# Interface mutations in an antibody Fv against a Microbacterium ArsR/SmtB family transcription factor

Target transcription factor: MPGFVPTPLGENVEAAIDILGNRIRVAILGYLQAHGPALRGEIATALGLVPGTVSSQLGVLLDAGVITTDPPAEQIRPGSRVRYVAVPERIDHLYLTLGQALGVTVDR

Starting Fv: VH: QVQLVESGGGLVQPGGSLRLSCAASGLTFDFLYSNWVRQAPGKGLEWVSVISLLGKTNYADSVKGRFTISRHNSKNTLYLEMNSLRPEDTAVYYCARLYNEDNDDDSVWGQGTTVTVSS VL: DIQLTQSPSSLSASVGDRVTITCQASQDIDTDLNWYQQKPGKAPKLLIYDATYLQTGVPSRFSASGSGTDFTFTISSLQPEDIATYYCQHEDYYPGPRWTFGGGTKVEIK

Here is the predicted structure of the unmutated complex.
Amino acid sequence: MPGFVPTPLGENVEAAIDILGNRIRVAILGYLQAHGPALRGEIATALGLVPGTVSSQLGVLLDAGVITTDPPAEQIRPGSRVRYVAVPERIDHLYLTLGQALGVTVDR
Amino acid sequence: QVQLVESGGGLVQPGGSLRLSCAASGLTFDFLYSNWVRQAPGKGLEWVSVISLLGKTNYADSVKGRFTISRHNSKNTLYLEMNSLRPEDTAVYYCARLYNEDNDDDSVWGQGTTVTVSS
Amino acid sequence: DIQLTQSPSSLSASVGDRVTITCQASQDIDTDLNWYQQKPGKAPKLLIYDATYLQTGVPSRFSASGSGTDFTFTISSLQPEDIATYYCQHEDYYPGPRWTFGGGTKVEIK
Repeated sequence: MPGFVPTPLGENVEAAIDILGNRIRVAILGYLQAHGPALRGEIATALGLVPGTVSSQLGVLLDAGVITTDPPAEQIRPGSRVRYVAVPERIDHLYLTLGQALGVTVDR
Repeated sequence: QVQLVESGGGLVQPGGSLRLSCAASGLTFDFLYSNWVRQAPGKGLEWVSVISLLGKTNYADSVKGRFTISRHNSKNTLYLEMNSLRPEDTAVYYCARLYNEDNDDDSVWGQGTTVTVSS
Repeated sequence: DIQLTQSPSSLSASVGDRVTITCQASQDIDTDLNWYQQKPGKAPKLLIYDATYLQTGVPSRFSASGSGTDFTFTISSLQPEDIATYYCQHEDYYPGPRWTFGGGTKVEIK
């Protein structure tokens, strides 16, 4: 499958594609939005995913700011029971960014 | 199938600089994390640096401030810029990149490129 | 930072022997531990991921167990092609991504 984008789409659009253009990341975000904060193990079990896969994908979503942790990152210690929490405003922003790039009418 | 090929190793004097490259052959969707790992002669594996899908970087303490990880805009080629090289930086340098197609948690490794730092 | 301590640092065994290697993490890492095999002059090869899962194409004589801080890697019947150094490895992703390797265990045939 060849690389797409003979002309760069702009930084915000490229980031939205990188974050939302993956089946596993979308499934994790949908799960967290539907079920609230969850442990890594709960996400892995619910979605039928290998725990390491969940961890690596959660890392990407945390970098993107579309999820956060409870407790907050600076308070996490060895043995902490960390729950991952969706950030709806950031998720909405990425969705609308893609809609604008596609020329989809986003009036409400 | 994705294959990684490192290049740019060689002999350099202490205080010198080198830039390593790791080119991915084939098409890839995501490299979630891209790492450099080194192995000094007769020694174990030592993690050096990582760059994430979104460009977040981290470094081992032994190389902070001297090494810079980066990648090409296409994200298929990984770089390691090494400055202020020391004899203890002598090692085989591997790139190892995680891409996750289908719940597969395996990194792809290159065959390594040798860096020798000596007078 | 997480530290991984492997034991033993080296061992010699006969073909057909059961080989056991341990890895101890400095703090609870749940099941986030991988096992790699590295043959002389070659890149490391993943054998076991997430403490217990055998990677595709890896012979069934390899296995592993553990969680928390104590992990075990086993070769049920050592073969000549298993001469290698074995490493445990841990991956952290947030807040800063980082890999950690154990010191390695060199396995030789008597």

Binder residues are marked HC (heavy chain) or LC (light chain), and unmarked residues belong to the target. Numbering is sequential along each chain. All structures and outcomes were computed, and none was measured.

The site was largely helical. HC L32 and HC Y33 lay against S56, Q57 and V60, with HC L54 nearby at I19 and A64. HC N103 reached the loop at L49 and V50, while LC D30 and LC D32 paired with R40.

## The heavy-chain loops

Candidate 1 carried HC Y33M/L54I/L98F/D102G. HC Y33 had contacted S56 and V60, and HC L54 had met I19, D63 and A64. HC L98 had grazed S56, and HC D102 had lacked a stable contact. Set against the starting design, this variant was a far weaker predicted binder and was discarded. It could not be placed reliably, leaving the cause unresolved.

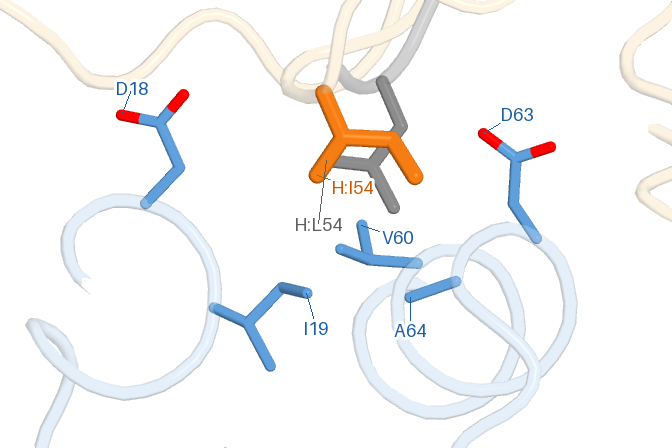
HC L54I beside I19, V60, D63 and A64, with the old side chain gray, the new one orange and target residues blue. Dashes in these pictures mark polar contacts in a single prediction; a bond that most other predictions lack is treated as absent in the text.

Candidate 2 carried HC D30E/L98N/N103K/D105Q. HC D30 had paired with R25, and HC N103 had contacted L49 and V50, whereas HC L98 and HC D105 had only brushed the target. Together, the mutations improved predicted binding and were kept. HC E30 retained the salt bridge and hydrogen-bonded to N22, HC K103 touched L49 and T53, and HC Q105 settled against G52 and T53. The unchanged HC N100 gained a hydrogen bond to Q57, although some contact with V60 was lost. Longer side chains at HC 30 and HC 105 may have helped, but neither was tested alone.

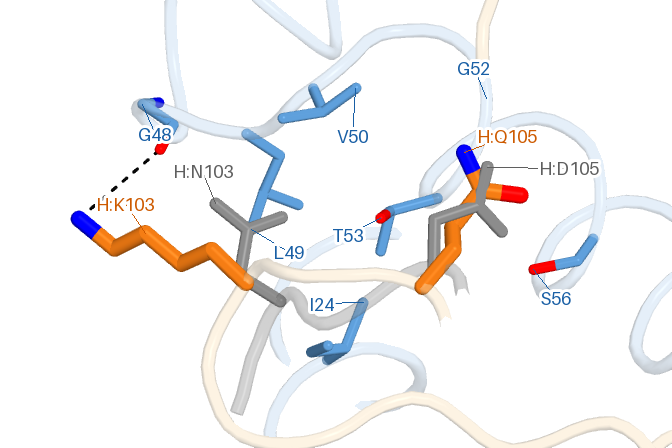
HC N103K/D105Q beside L49, V50, G52 and T53.

Candidate 3 carried HC L54F/K103N/D104N. HC L54 had contacted I19, V60, D63 and A64, HC K103 had rested on L49, and HC D104 had grazed T53. The prediction was better than for candidate 2, making this the best design so far. HC F54 spread across D18, I19, R25, V60 and A64, while HC N103 and HC Y33 regained hydrogen bonds to the target backbone. HC N104 made no lasting contact. The broad ring plausibly covered this partly hydrophobic patch better, though its contribution was not isolated.

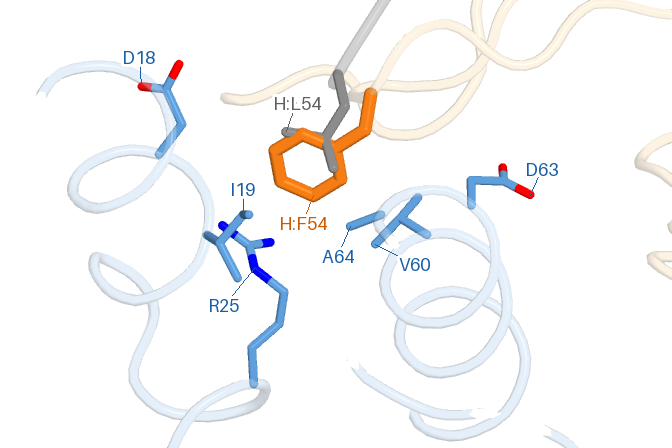
HC L54F among D18, I19, R25, V60 and A64.

## The helix from S55 to V60 and its flanks

Candidate 4 combined HC Y33D/D102G with LC Y93K. HC Y33 had covered S56, G59 and V60, LC Y93 had covered S55, S56 and G59, and HC D102 had made only glancing contact. The variant was a far weaker predicted binder than candidate 3. HC D33 lost contact, LC K93 kept only S55, and HC L32 withdrew from S56 and Q57. Charged side chains were probably poor substitutes for rings lying against a helix.

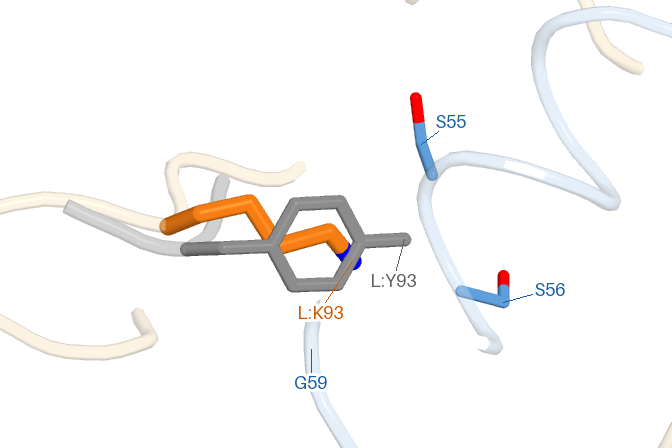
LC Y93K beside S55, S56 and G59.

Candidate 5 combined HC Y33I/K56Q with LC D30G. HC Y33 had hydrogen-bonded to the V60 backbone, HC K56 had touched D63, and LC D30 had paired with R40. These mutations severely impaired predicted binding. No dependable pose emerged, but isoleucine cannot supply a side-chain hydrogen bond, nor glycine a salt bridge, and either may have mattered.

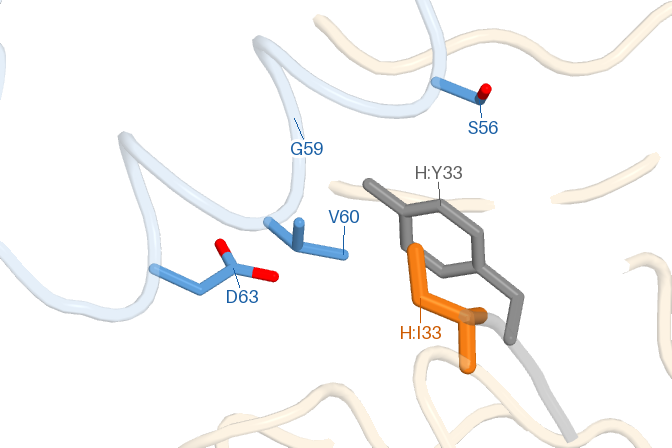
HC Y33I overlaid on the earlier pose, near S56, G59 and V60.

Candidate 6 combined HC Y33T/N103Y with LC Y53T/Y93S. HC Y33 and LC Y93 had lined the helix, while HC N103 and LC Y53 had met V50. Against the best design so far, the computed result was far worse. The binding geometry was uncertain, so loss of aromatic cover remained only a possible cause.

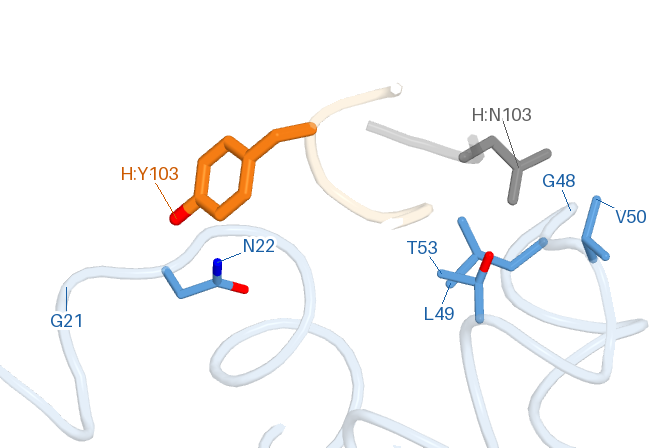
HC N103Y overlaid on the earlier pose, near L49, V50 and T53.

Candidate 7 combined HC L32I/N103D with LC Y53I/Y93M. HC L32 had contacted S56, Q57 and V60, LC Y93 the same helix, and the other two residues V50. This variant was predicted to be a much weaker binder than candidate 3. Without a trustworthy pose, contacts could not explain the decline.

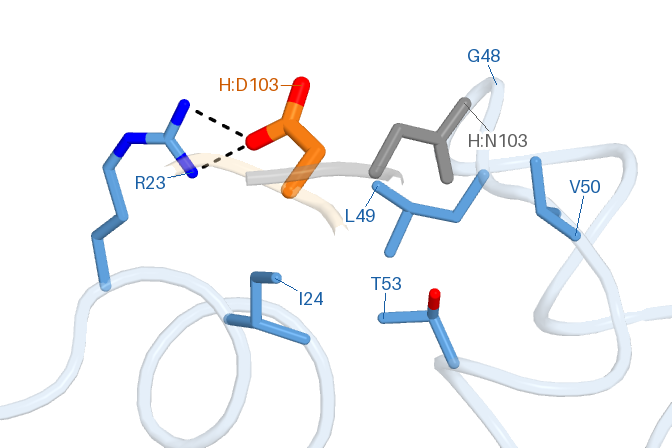
HC N103D beside L49, V50 and T53.

Candidate 8 combined HC E30D with LC D32G/Y53R/Y93W. HC E30 had engaged N22 and R25, while the LC residues had met R40, V50 and the helix, respectively. The mutations greatly impaired modelled binding. LC R53 and LC W93 preserved their predecessors' contacts, but LC G32 lost R40. HC D30 kept R25, lost N22 and sat near the like-charged D18. Poorer electrostatics seemed the likeliest cause.

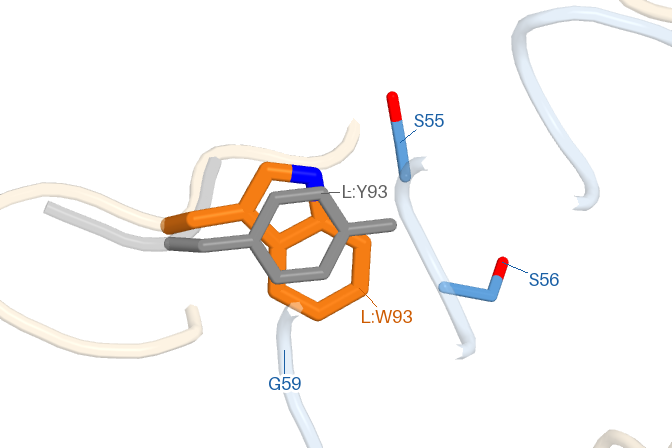
LC Y93W beside S55, S56 and G59.

## The surface around I19, V60 and D63

Candidate 9 carried HC F54I/Q105E. HC F54 had covered the patch around I19, V60 and A64, and HC Q105 had contacted G52 and T53. The prediction was far worse than for the best design so far. HC I54 reached only D63 and A64, whereas HC E105 added hydrogen bonding to T53. Lost aromatic packing probably outweighed that gain, although the new charge may also have carried a cost.

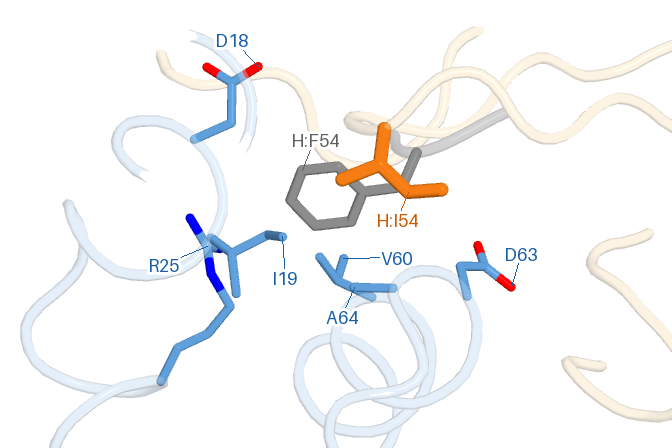
HC F54I among I19, V60, D63 and A64.

Candidate 10 carried HC Y33L/L53H. Both original residues had touched V60, and HC Y33 had also met S56 and G59. The variant was a weaker predicted binder than candidate 3. HC H53 kept V60 and hydrogen-bonded to D18, but HC L33 made no stable contact and HC L32 lost S56 and Q57. Hydrophobicity alone appeared insufficient at HC 33.

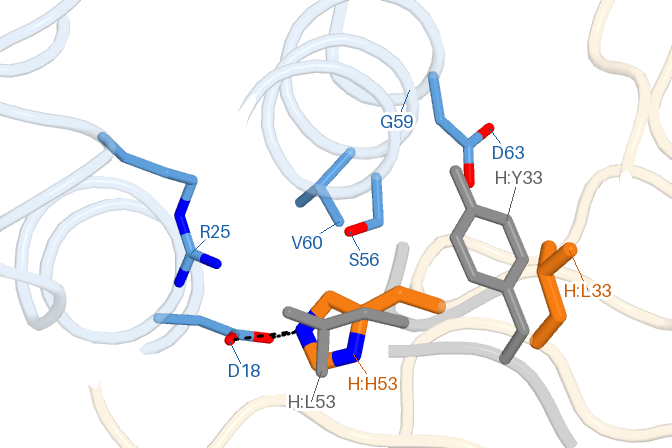
HC Y33L/L53H beside D18, S56, G59 and V60.

Candidate 11 combined HC Y33T/K56S with LC D50S/Y93N. Both tyrosines had lain along the helix, HC K56 had touched D63, and LC D50 had contacted V50 and the G52 backbone. Introducing these mutations sharply reduced predicted binding. The complex could not be modelled with confidence, though removal of both rings was again a plausible cause.

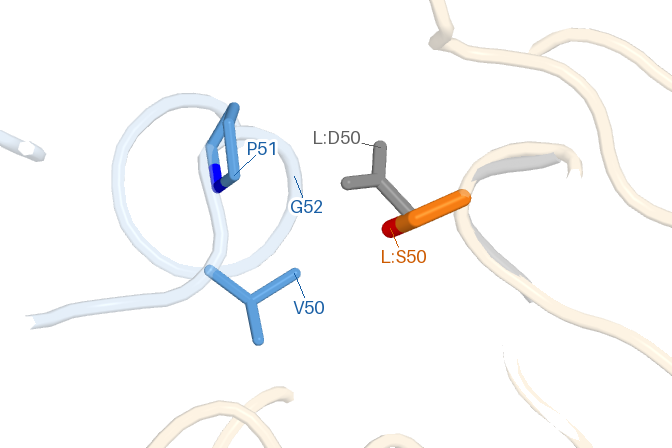
LC D50S overlaid on the earlier pose, near V50, P51 and G52.

Candidate 12 carried HC Y33V/S52N. HC Y33 had hydrogen-bonded to the V60 backbone, and HC S52 to D63. Relative to candidate 3, the computed outcome was far worse. No reliable placement was found, but valine may have lacked the reach and hydrogen bonding of tyrosine.

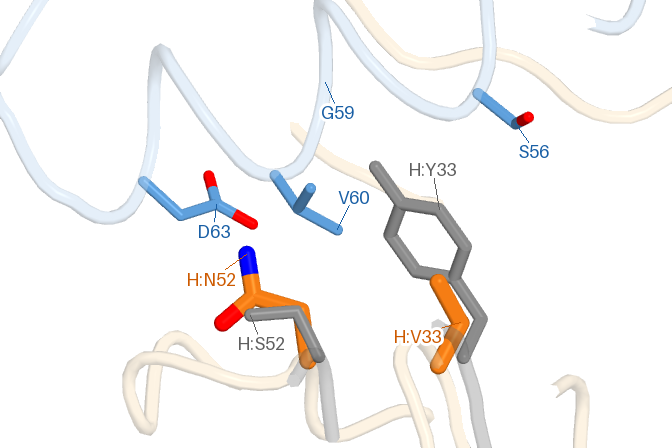
HC Y33V/S52N overlaid on the earlier pose, near S56, V60 and D63.

Candidate 13 combined HC L32W/F54L with LC Y93W. HC L32 and LC Y93 had both contacted the helix at S56, and HC F54 had covered the I19 patch. The variant was a far weaker predicted binder than the best design so far. Its pose was uncertain, so crowding by tryptophan and reduced cover at HC 54 remained conjectures.

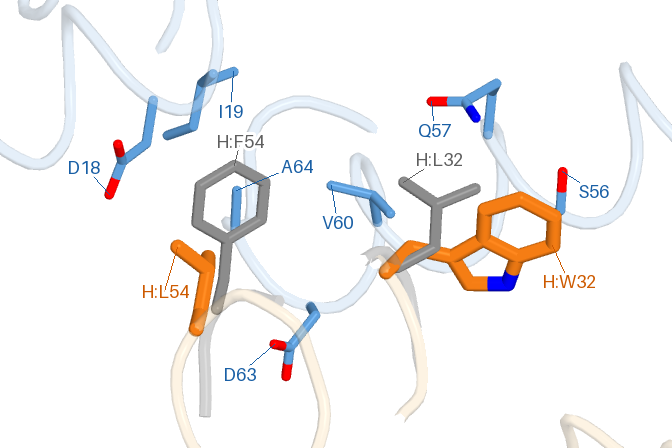
HC L32W/F54L beside I19, S56, Q57, V60 and A64.

## The V50 loop and the polar contacts at R40 and D63

Candidate 14 carried LC D50S/W99M. LC D50 had touched V50 and hydrogen-bonded to the G52 backbone, while LC W99 had made no persistent contact. The pair improved predicted binding over candidate 3 and was carried forward. LC S50 kept the hydrogen bond, and LC M99 stayed off the target. HC N103 and HC Q105 gained hydrogen bonds to the backbones of G48 and T53, respectively, although HC N100 lost its bond to S56. The benefit may have been indirect, with either mutation letting that HC loop resettle.

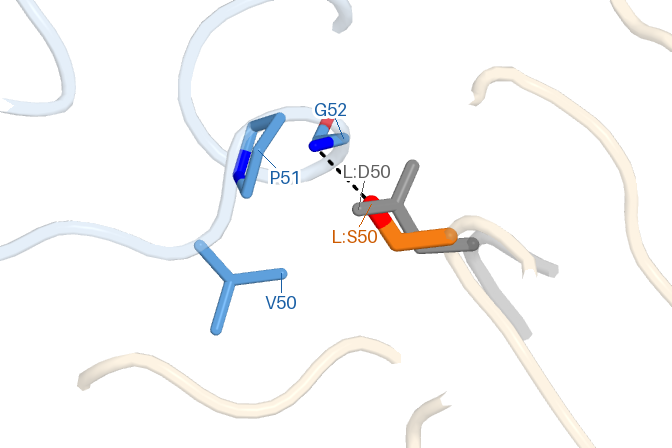
LC D50S beside V50, P51 and G52.

Candidate 15 combined HC S52F with LC D32S. HC S52 had hydrogen-bonded to D63, and LC D32 had formed a salt bridge with R40. The prediction was far worse than for candidate 14. The pose shifted, with HC F52 lying against G59 and V60 and HC Y33 losing its bond to the V60 backbone. LC S32 offered R40 only a hydrogen bond. The new ring probably displaced HC Y33, and the lost charge pairing may have added to the cost.

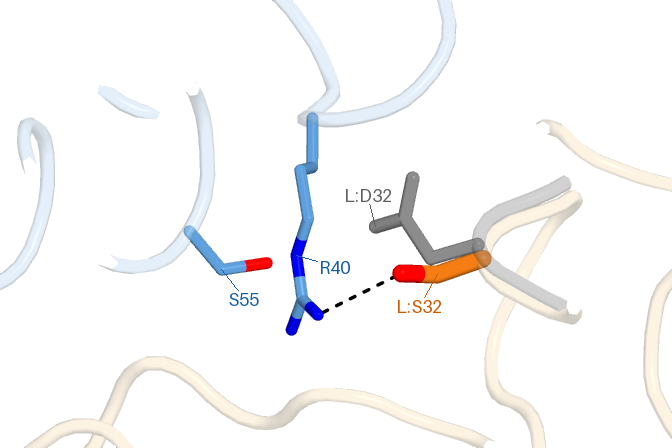
LC D32S near R40 and S55, with the earlier binder overlaid on the new pose.

Candidate 16 combined HC S52N/N103G with LC Y49L. HC S52 had bonded to D63, HC N103 had engaged G48, L49, V50 and T53, and LC Y49 had touched V50. The variant was a roughly equivalent predicted binder, so candidate 14 was retained. HC N52 and LC L49 kept their partners, and HC G103 bonded to V50 and T53 through its own backbone. These preserved interactions probably explained the tolerance, which also pointed to HC Y33V as the likelier liability in candidate 12.

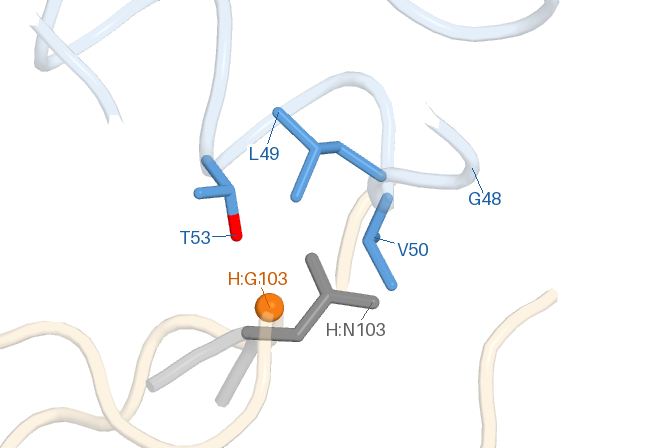
HC N103G beside G48, L49, V50 and T53.

## The whole interface

Candidate 14 was the best design overall. It differed from the start by HC D30E/L54F/L98N/D104N/D105Q and LC D50S/W99M, had a confidently modelled interface, and was predicted to bind far better.

Final Fv: VH: QVQLVESGGGLVQPGGSLRLSCAASGLTFEFLYSNWVRQAPGKGLEWVSVISLFGKTNYADSVKGRFTISRHNSKNTLYLEMNSLRPEDTAVYYCARNYNEDNNQDSVWGQGTTVTVSS VL: DIQLTQSPSSLSASVGDRVTITCQASQDIDTDLNWYQQKPGKAPKLLIYSATYLQTGVPSRFSASGSGTDFTFTISSLQPEDIATYYCQHEDYYPGPRMTFGGGTKVEIK

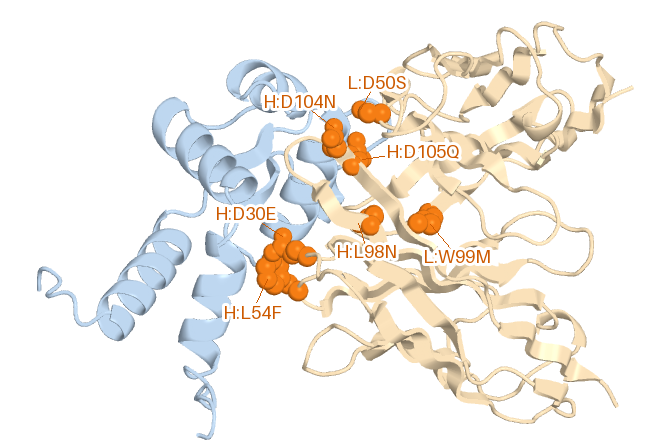
The final complex, with the target pale blue, the binder pale orange and side chains that differ from the start as orange spheres.

The predictions favored aromatic cover of the helix around S56 and V60 and of the adjoining I19 patch. This came from tyrosine at HC 33 and LC 93 and phenylalanine at HC 54, supported by leucine at HC 32. Every candidate that replaced one of these residues fared worse, although mutations always came in groups, so individual roles remained inferences.

Around this core, the predictions favored acidic residues facing the target's arginines: glutamate at HC 30 for R25 and the nearby N22, and aspartate at LC 30 and LC 32 for R40. Neutral polar side chains at HC 103, HC 105 and LC 50 suited the backbone from G48 to T53, with glycine also tolerated at HC 103. Serine or asparagine at HC 52 suited D63. The changes to avoid, on this computed evidence, were removing the core rings, placing a bulky residue at HC 52 and giving up the charges opposite R40.